# Nanobody design against an Activator of Hsp90 ATPase 1 family protein

The target is an Activator of Hsp90 ATPase 1 family protein from Microcella, possibly one domain of it.

Target sequence: MGPQSSLTDMTDVSPSGFRSVRDIAATPERVWEVLTTPSAFATWFGTDDASIDQRDTVMFELAGAEANGCSLTLSQTGGGLDADGYAQAAAGWAGFVDVIERLAAG

Starting nanobody, numbered sequentially along the chain: QVQLQESGGGLVQPGGSLRLSCAASGSGIPYGQVGWYRQAPGKQREPVAISKIGGILIYAEPVKGRFTISRDNAQNKVYLQMNSLKPEDTAVYYCWLLNPEDDEPSWGQGTQVTVSS

Backbone model:
């Protein structure tokens, strides 16, 4: 079997937001650490000054998965963009999640 | 040094709701990561929910869809709305704050939540 990180990945985009799911080969506890440690956050997000449209909320939800992995659900909602805008946002966030995944692996 | 004071804990029946509050002294909450951890008897302290500046929210699996974190930067407070409470939510809930300039987080003293018939 190839890497497990892409087998259940999916993204759903609408005029009101996007929702993506990524399986990460690290425990939920390790992923939580990467999301919340200031130096890790600065690495995957860039700066702490997040310029998210103030009408939108970005949400991470973590769950345990097989092989001590983590199912990471990421969404951005609020209607501040349109469907094309949310498709572009989803692509940009996929890049951030790629970095999160690499940091979580260690 | 920021001081954190939780309130709103108590005894509630399964299916009930509680709203926890955390008041911070000083200038911490508008600038930092703020949120809630909990510790049940005999277990390690575990994360519940974090609010980061810029509208980013992070939730742990056990509370997904039932708990909502919010912050009031003007009043230097953070809240946890806890709905559909279950016996397994019984724990001491701790407010947690980490400012970017600090090496370590600040913790409150905790507030007991007990979900029991």
């Amino acid at each position: 079997m190839g890497p497990q990180s892409s087998l259940t990945d999916m993204t759903d985009v609408s005029p009101s937001g996007f929702r993506s799911v990524r399986d990460i080969a690290a425990t939920p506890e390790r992923v939580w650490e990467v999301l919340t440690t200031p130096s890790a956050f600065a690495t995957w997000f860039g700066t702490d000054d997040a310029s998210i449209d103030q009408r939108d909320t970005v949400m991470f939800e973590l769950a345990g998965a097989e092989a001590n992995g983590c199912s990471l659900t990421l969404s951005q909602t609020g209607g501040g963009l349109d469907a094309d805008g949310y498709a572009q946002a989803a692509a940009g966030w996929a890049g951030f999640v790629d970095v999160i995944e690499r940091l979580a692996a260690g | 040094q920021v001081q954190l004071q939780e309130s709103g804990g108590g005894l509630v029946q399964p299916g009930g709701s509680l709203r926890l509050s955390c008041a911070a002294s000083g200038s911490g909450i508008p600038y930092g990561q703020v949120g809630w951890y909990r510790q049940a008897p005999g277990k390690q302290r575990e994360p519940v929910a974090i609010s980061k500046i810029g509208g980013i929210l992070i939730y742990a699996e056990p509370v997904k869809g039932r708990f909502t974190i919010s912050r009031d930067n003007a009043q230097n407070k953070v809240y946890l709305q806890m709905n559909s409470l279950k016996p397994e939510d019984t724990a001491v809930y701790y407010c947690w704050l980490l400012n970017p300039e600090d090496d370590e987080p600040s913790w409150g003293q905790g507030t007991q939540v007990t979900v029991s018939s």

All structures and outcomes here are computed predictions, not experimental measurements.

## 1. Candidate 1

What happens when the binder's CDR2 loop receives Gly54→Ala, Ile56→Val, Leu57→Phe and Ile58→Met?

Result: The candidate is expected to be a much weaker binder, so the starting design remains the parent. No reliable complex is predicted. In the parent, Ile56 and Ile58 sit against hydrophobic target residues including Trp32, Phe41 and Phe60, while Leu57 forms backbone hydrogen bonds with a target strand. Reshaping all three may spoil that fit.

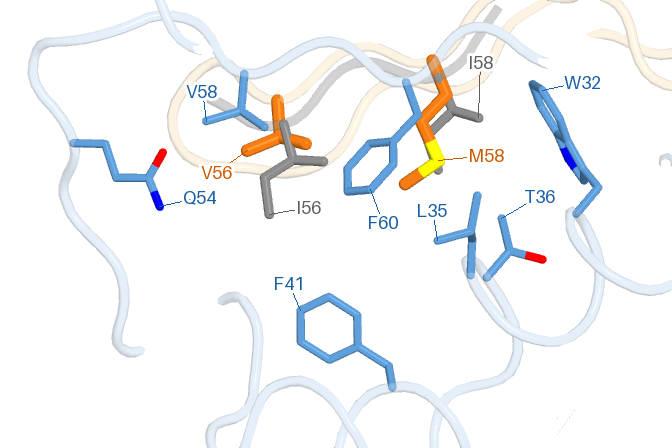
Ile58→Met and Ile56→Val near target Trp32, Phe41 and Phe60, with old side chains gray, new ones orange and target residues blue. Here and below, any dashes link polar atoms that lie close in one sampled model; a bond that most other predictions lack is treated as absent in the text.

## 2. Candidate 2

How does Gly55→Asn in CDR2 affect the design?

Result: A stronger binder is expected, and it becomes the parent. Asn55 keeps glycine's backbone hydrogen bond with target Val58, while binder Ile56 loses its packing on that residue. These contacts do not explain the gain, though asparagine may make the loop less flexible.

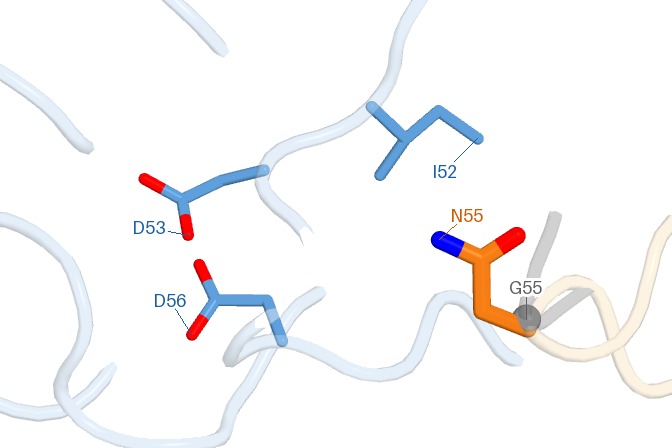
Gly55→Asn beside target Ile52, Asp53 and Asp56.

## 3. Candidate 3

What follows from Gln33→Asn in CDR1 with Ile56→Leu, Leu57→Ile and Ile58→Val?

Result: This candidate is expected to bind more weakly and is set aside. The nanobody docks differently, with position 33 moving from target Thr36 to Thr43. Positions 56 and 58 leave their aromatic partners for target Asp56 and Ile52, and position 57 loses its strand hydrogen bonds. Even conservative mutations, taken together, can apparently dislodge the loop.

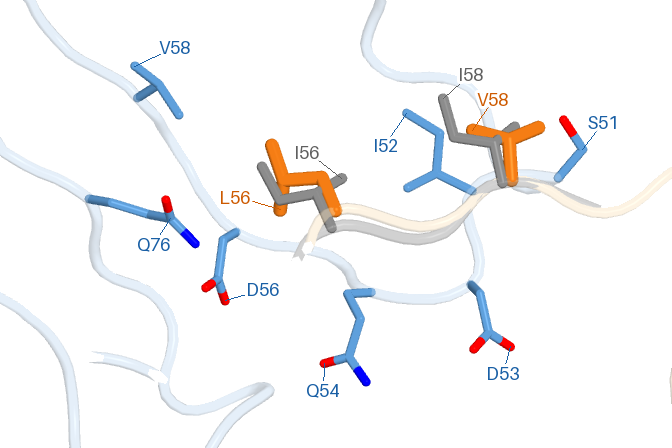
Ile56→Leu and Ile58→Val near target Ile52 and Asp56, with the old binder laid onto the new pose.

## 4. Candidate 4

How does the design fare with Asn55→Phe, Leu57→Phe, Ile58→Asn and, in CDR3, Leu98→Phe?

Result: The prediction is a weaker binder, so the parent stays. In an altered pose, Phe55 meets target Leu81 and Gln88, and Phe98 trades Pro38 for Phe45, Gly46 and Phe96. Positions 55 and 57 lose their strand pairing, and polar Asn58 leaves target Trp32, Leu35 and Phe60. The new aromatic contacts apparently cannot replace that arrangement.

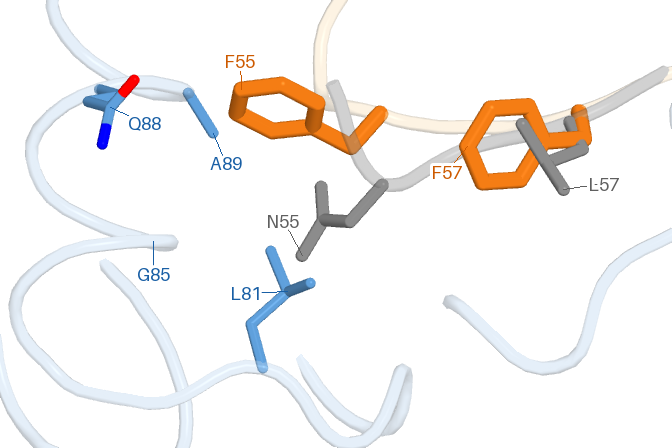
Asn55→Phe and Leu57→Phe with target Leu81 and Gln88, the old binder laid onto the new pose.

## 5. Candidate 5

What does Gln33→Met do on its own?

Result: It is expected to make a weaker binder and is not kept. Glutamine packs against target Thr36 and hydrogen-bonds to its backbone. Methionine touches Thr36 and Pro38 but has no amide to supply that bond, which probably accounts for the decline.

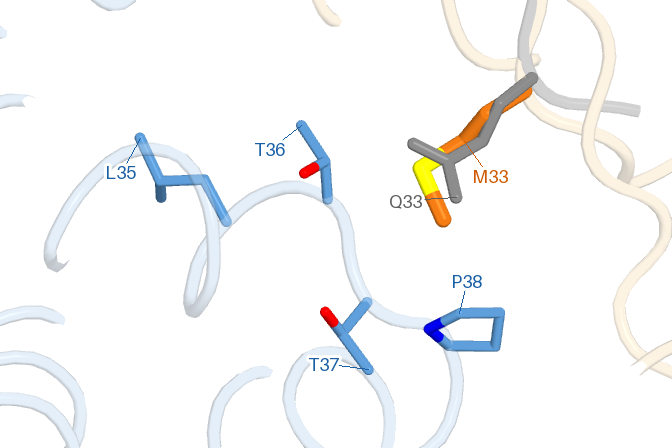
Gln33→Met next to target Thr36 and Pro38.

## 6. Candidate 6

What if Gln33→Met is paired with Leu98→Arg?

Result: The pair is expected to give a stronger binder, which becomes the parent. Like leucine, Arg98 rests on target Pro38, but it also hydrogen-bonds to Thr37 and the Thr36 backbone. Met33 now reaches target Phe41, and binder Ile50 picks up Thr36. Comparison with candidate 5 credits arginine in this setting, plausibly because it takes over the bond that glutamine supplied.

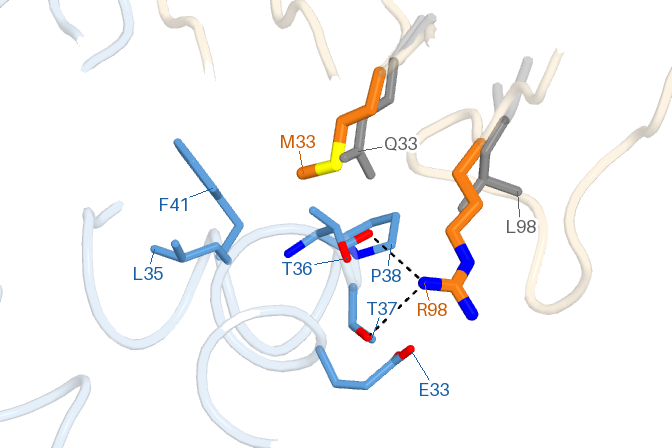
Gln33→Met and Leu98→Arg around target Thr36, Thr37, Pro38 and Phe41.

## 7. Candidate 7

What is the effect of Lys52→Ile, Ile53→Arg and Ile58→Val in CDR2, plus Pro100→Val in CDR3?

Result: The candidate is expected to be a stronger binder, and all four mutations carry forward. Binder Ile52 replaces a charged side chain against target Phe41. Position 53, previously without a lasting contact, now lies on Phe41 and Phe45, aromatic rings that can suit arginine's flat end. Binder Val58 keeps target Trp32 and Phe60 but loses Leu35, and position 100 still only grazes Pro38. Better coverage of the aromatic patch may help, though no single mutation can be credited.

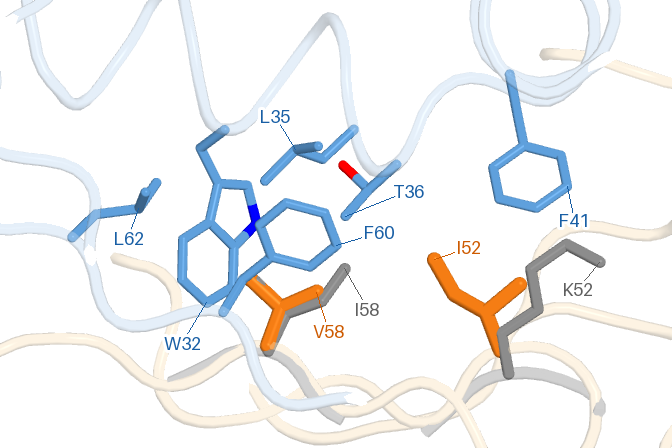
Ile58→Val and Lys52→Ile near target Trp32, Phe41 and Phe60.

## 8. Candidate 8

What comes of Asp102→Thr in CDR3?

Result: Expected binding is about the same, and the parent is retained. Aspartate only brushes target Pro38, and threonine makes no lasting contact, suggesting a peripheral position. Binder Val100 and Asp103 gain packing on Pro38, while Arg53 loses target Phe45.

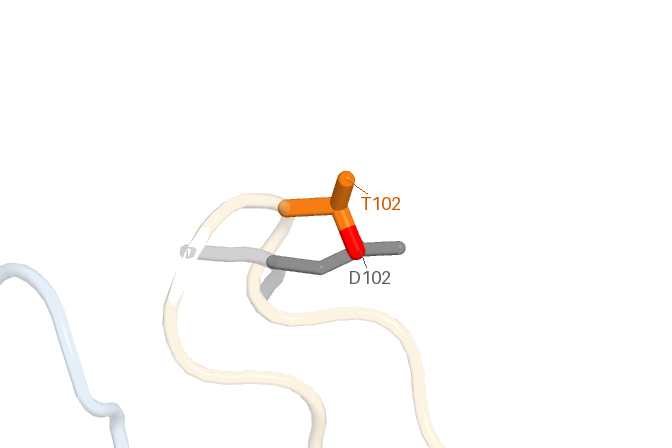
Asp102→Thr, with no target residue close enough to be drawn.

## 9. Candidate 9

How do Arg53→Trp, Leu57→Tyr, Asn99→Trp and Asp102→Leu perform together?

Result: They are expected to yield a weaker binder and are dropped. Trp53 adds target Ala50 and Ile52 to arginine's contacts, but binder Ile56 loses Phe45, possibly through crowding. Tyr57 preserves the strand pairing, and positions 99 and 102 still only skim Pro38. The extra bulk brings no net benefit.

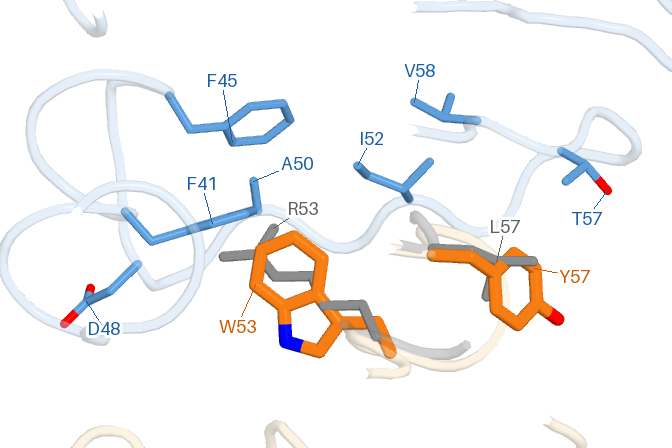
Arg53→Trp and Leu57→Tyr near target Phe41, Phe45 and Thr57.

## 10. Candidate 10

Where does Tyr59→Asn in CDR2 leave the design?

Result: A weaker binder is expected, so tyrosine stays. Asn59 still touches target Met59 and bonds to the Phe60 backbone, even adding a bond with Leu62. Farther away, binder Arg98 loses a salt bridge with target Glu33, and Asp103 loses packing on Thr37. The local contacts offer no clear explanation, although a small amide may cover methionine less well than a ring.

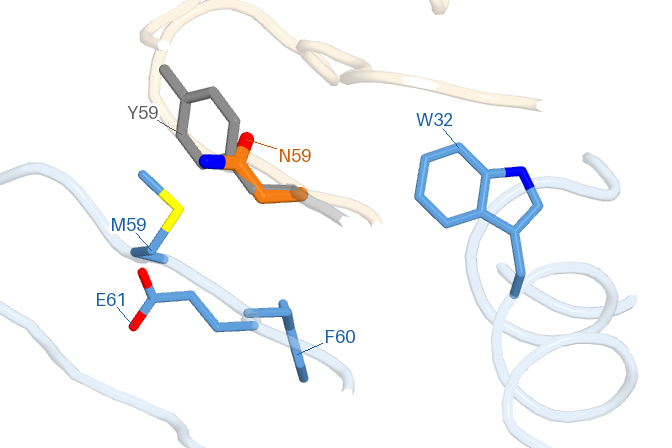
Tyr59→Asn alongside target Met59, Phe60 and Glu61.

## 11. Candidate 11

What happens with Met33→His?

Result: This mutation is expected to make a much weaker binder and is discarded. Histidine keeps target Thr36, Pro38 and Phe41 but loses Thr37. Binder Arg98 loses its bond to the Thr36 backbone, although Arg53 gains a salt bridge with target Asp49. The rigid, polar ring may fit poorly in the site it shares with Arg98.

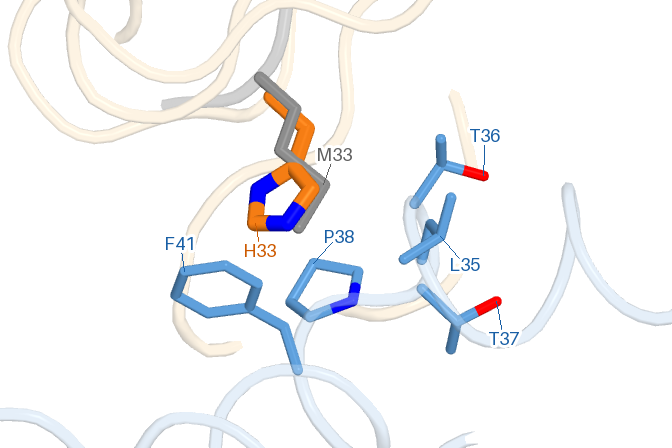
Met33→His by target Thr36, Thr37, Pro38 and Phe41.

## 12. Candidate 12

What do Ile52→Arg, Ile56→Thr, Leu57→Gly and Asp102→Asn do to the binder?

Result: Binding is expected to be far weaker, and the parent stands. No dependable pose emerges. The mutations put charge where binder Ile52 meets target Phe41, polarity where Ile56 meets Phe41, Phe45 and Phe60, and flexibility into the paired strand. Any of these could contribute.

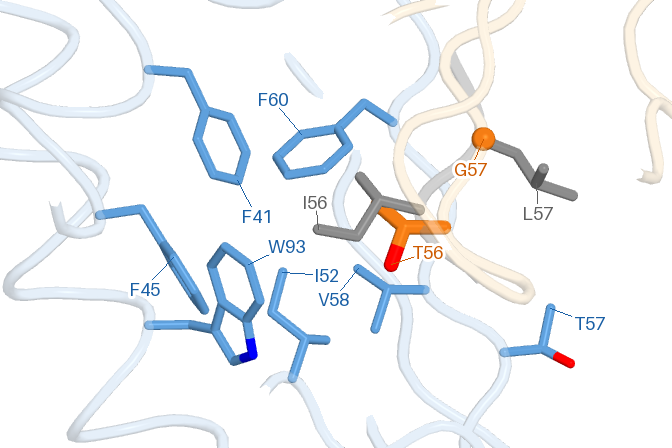
Ile56→Thr and Leu57→Gly near target Phe41, Phe45, Thr57 and Phe60.

## 13. Candidate 13

How does the binder respond to Ile56→Val, Val58→Ile, Tyr59→Trp and Asp103→Ser?

Result: It is expected to be a much weaker binder, so none of these is kept. The shorter Val56 retains target Val58 and Phe60 but loses Phe41, Phe45 and Ile52. Ser103 gives up aspartate's packing on target Thr37 and bonds to Ser39, while binder Arg98 loses its links to Glu33 and the Thr36 backbone. These losses apparently outweigh Ile58 reaching target Leu35 and Trp59 adding a backbone bond with Leu62.

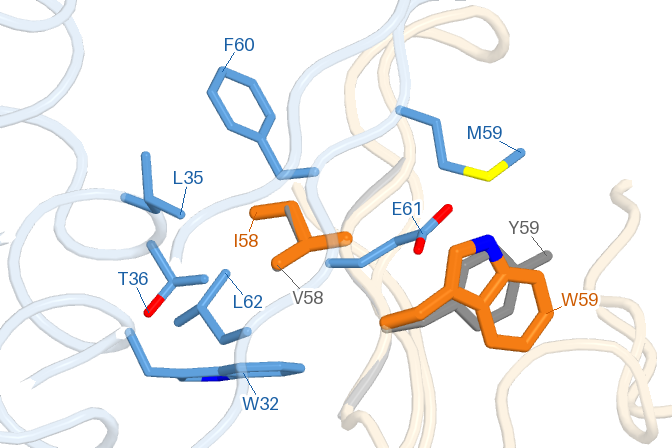
Tyr59→Trp and Val58→Ile near target Trp32, Leu35, Met59 and Phe60.

## 14. Candidate 14

What results from Ile52→Leu with Asp103→Ala?

Result: Little change in binding is expected, and the parent stays. Leu52 extends the contact with target Phe41 to Leu35, Thr36 and Trp44. Ala103 loses Thr37 and Ser39, and binder Arg98 loses its salt bridge with target Glu33. The gains and losses may cancel, or these polar contacts may matter little.

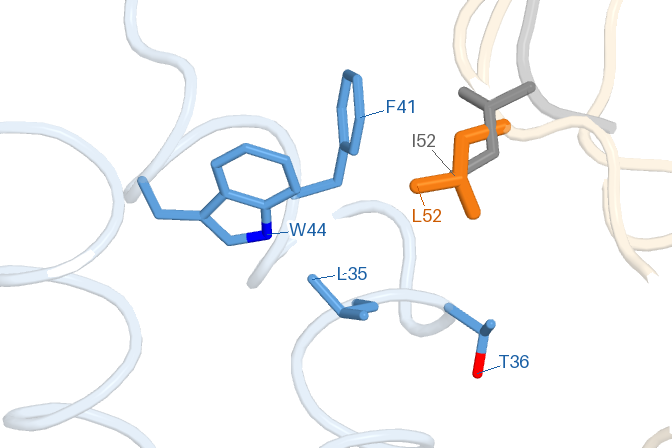
Ile52→Leu among target Leu35, Thr36, Phe41 and Trp44.

## 15. Candidate 15

What is the outcome of Pro30→Ser, Ile50→Met, Gly54→Ile and Pro105→Glu?

Result: This set is expected to produce a stronger binder, which becomes the parent. Only position 50 steadily touches the target, with methionine packing on Trp32 and Thr36 as isoleucine does. Binder Val100 gains target Pro38, but Arg53 loses Phe45, and binder Glu61 approaches the like-charged target Glu61. The contacts leave the gain unexplained, though altered loop shape is one possibility.

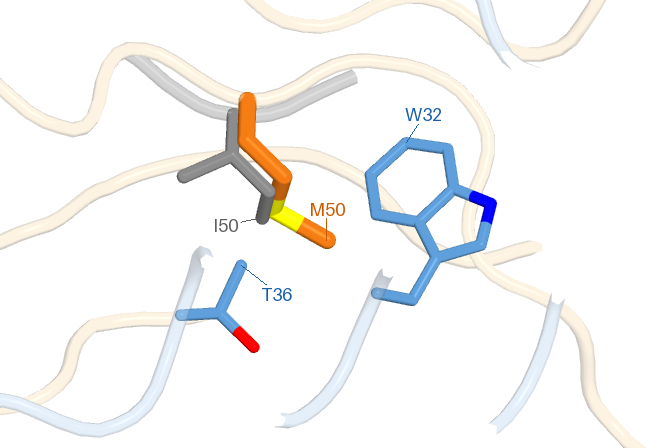
Ile50→Met against target Trp32 and Thr36.

## 16. Candidate 16

What changes with Met50→Ile, Ile52→Leu, Arg53→Lys and Ile56→Met?

Result: The candidate is expected to be a comparable binder and does not replace the parent. Position 50 keeps its partners, and Leu52 exchanges target Trp44 for Leu35 and Thr36. Met56 holds the phenylalanine cluster, swapping target Ile52 for Trp93. Lys53 loses arginine's salt bridge with target Asp49 and only grazes Phe41. The hydrophobic core seems to tolerate these similarly sized replacements.

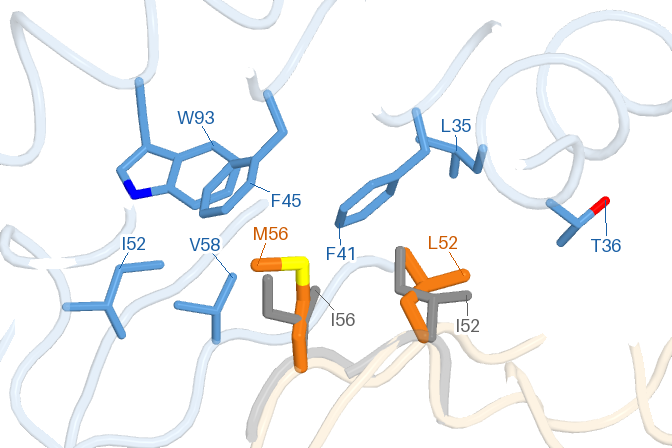
Ile56→Met and Ile52→Leu near target Leu35, Phe41, Phe45 and Trp93.

## 17. Candidate 17

What is predicted for Met50→Trp, Asn55→Leu, Asn99→Phe and Asp103→Trp?

Result: A much weaker binder is expected, and the parent is kept. The complex cannot be modelled reliably. Tryptophan may be too large where Met50 meets target Trp32 and Thr36, and leucine cannot reproduce the parent's hydrogen bond from Asn55 to the target Asp56 backbone. Positions 99 and 103 only brush Pro38 in the parent, and the individual effects remain unknown.

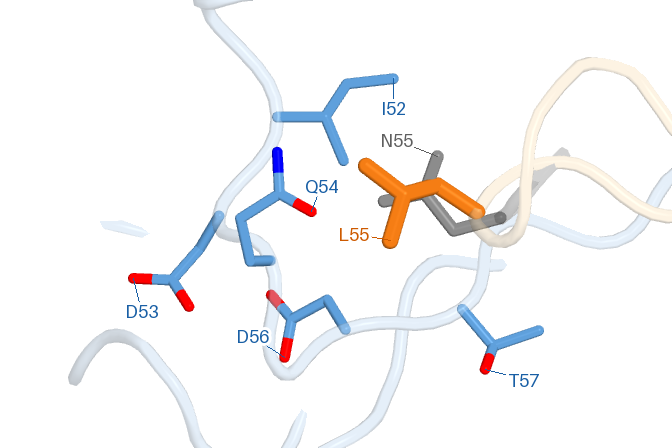
Asn55→Leu near target Asp53, Gln54 and Asp56.

## What the target wants from a binder

Candidate 15 is the best design overall, combining the mutations of candidates 2, 6, 7 and 15. It has a confidently modelled interface and is expected to be a much stronger binder than the starting nanobody.

Final sequence: QVQLQESGGGLVQPGGSLRLSCAASGSGISYGMVGWYRQAPGKQREPVAMSIRINILVYAEPVKGRFTISRDNAQNKVYLQMNSLKPEDTAVYYCWLRNVEDDEESWGQGTQVTVSS

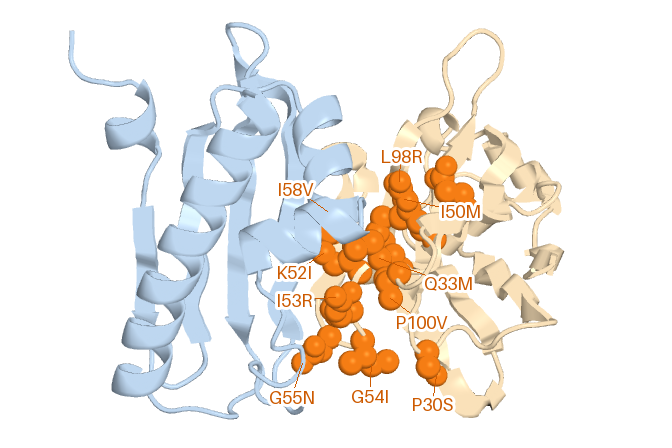
The final complex, with the target pale blue, the binder pale orange and side chains that differ from the start as orange spheres.

The predictions favor a CDR2 whose backbone, at positions 55, 57 and 59, pairs with the target strand from Val58 to Leu62. Asparagine suits position 55, leucine is retained at 57, and tyrosine does better than asparagine at 59.

Beside that strand, the target's aromatic surface appears to want medium-sized hydrophobic side chains. Binder Met50 and Val58 cover Trp32, Ile52 meets Phe41 and Trp44, and Ile56 fits among Phe41, Phe45 and Phe60. At the rim, the predictions favor Met33 together with Arg98, which hydrogen-bonds to target Thr36 and Thr37. Binder Arg53 combines packing on Phe41 with a salt bridge to Asp49.

The predictions argue against histidine at 33, or methionine there without Arg98. They also disfavor shortening Ile56, making core positions polar and adding several bulky aromatics at once, although those lessons come from combined mutations and are less certain.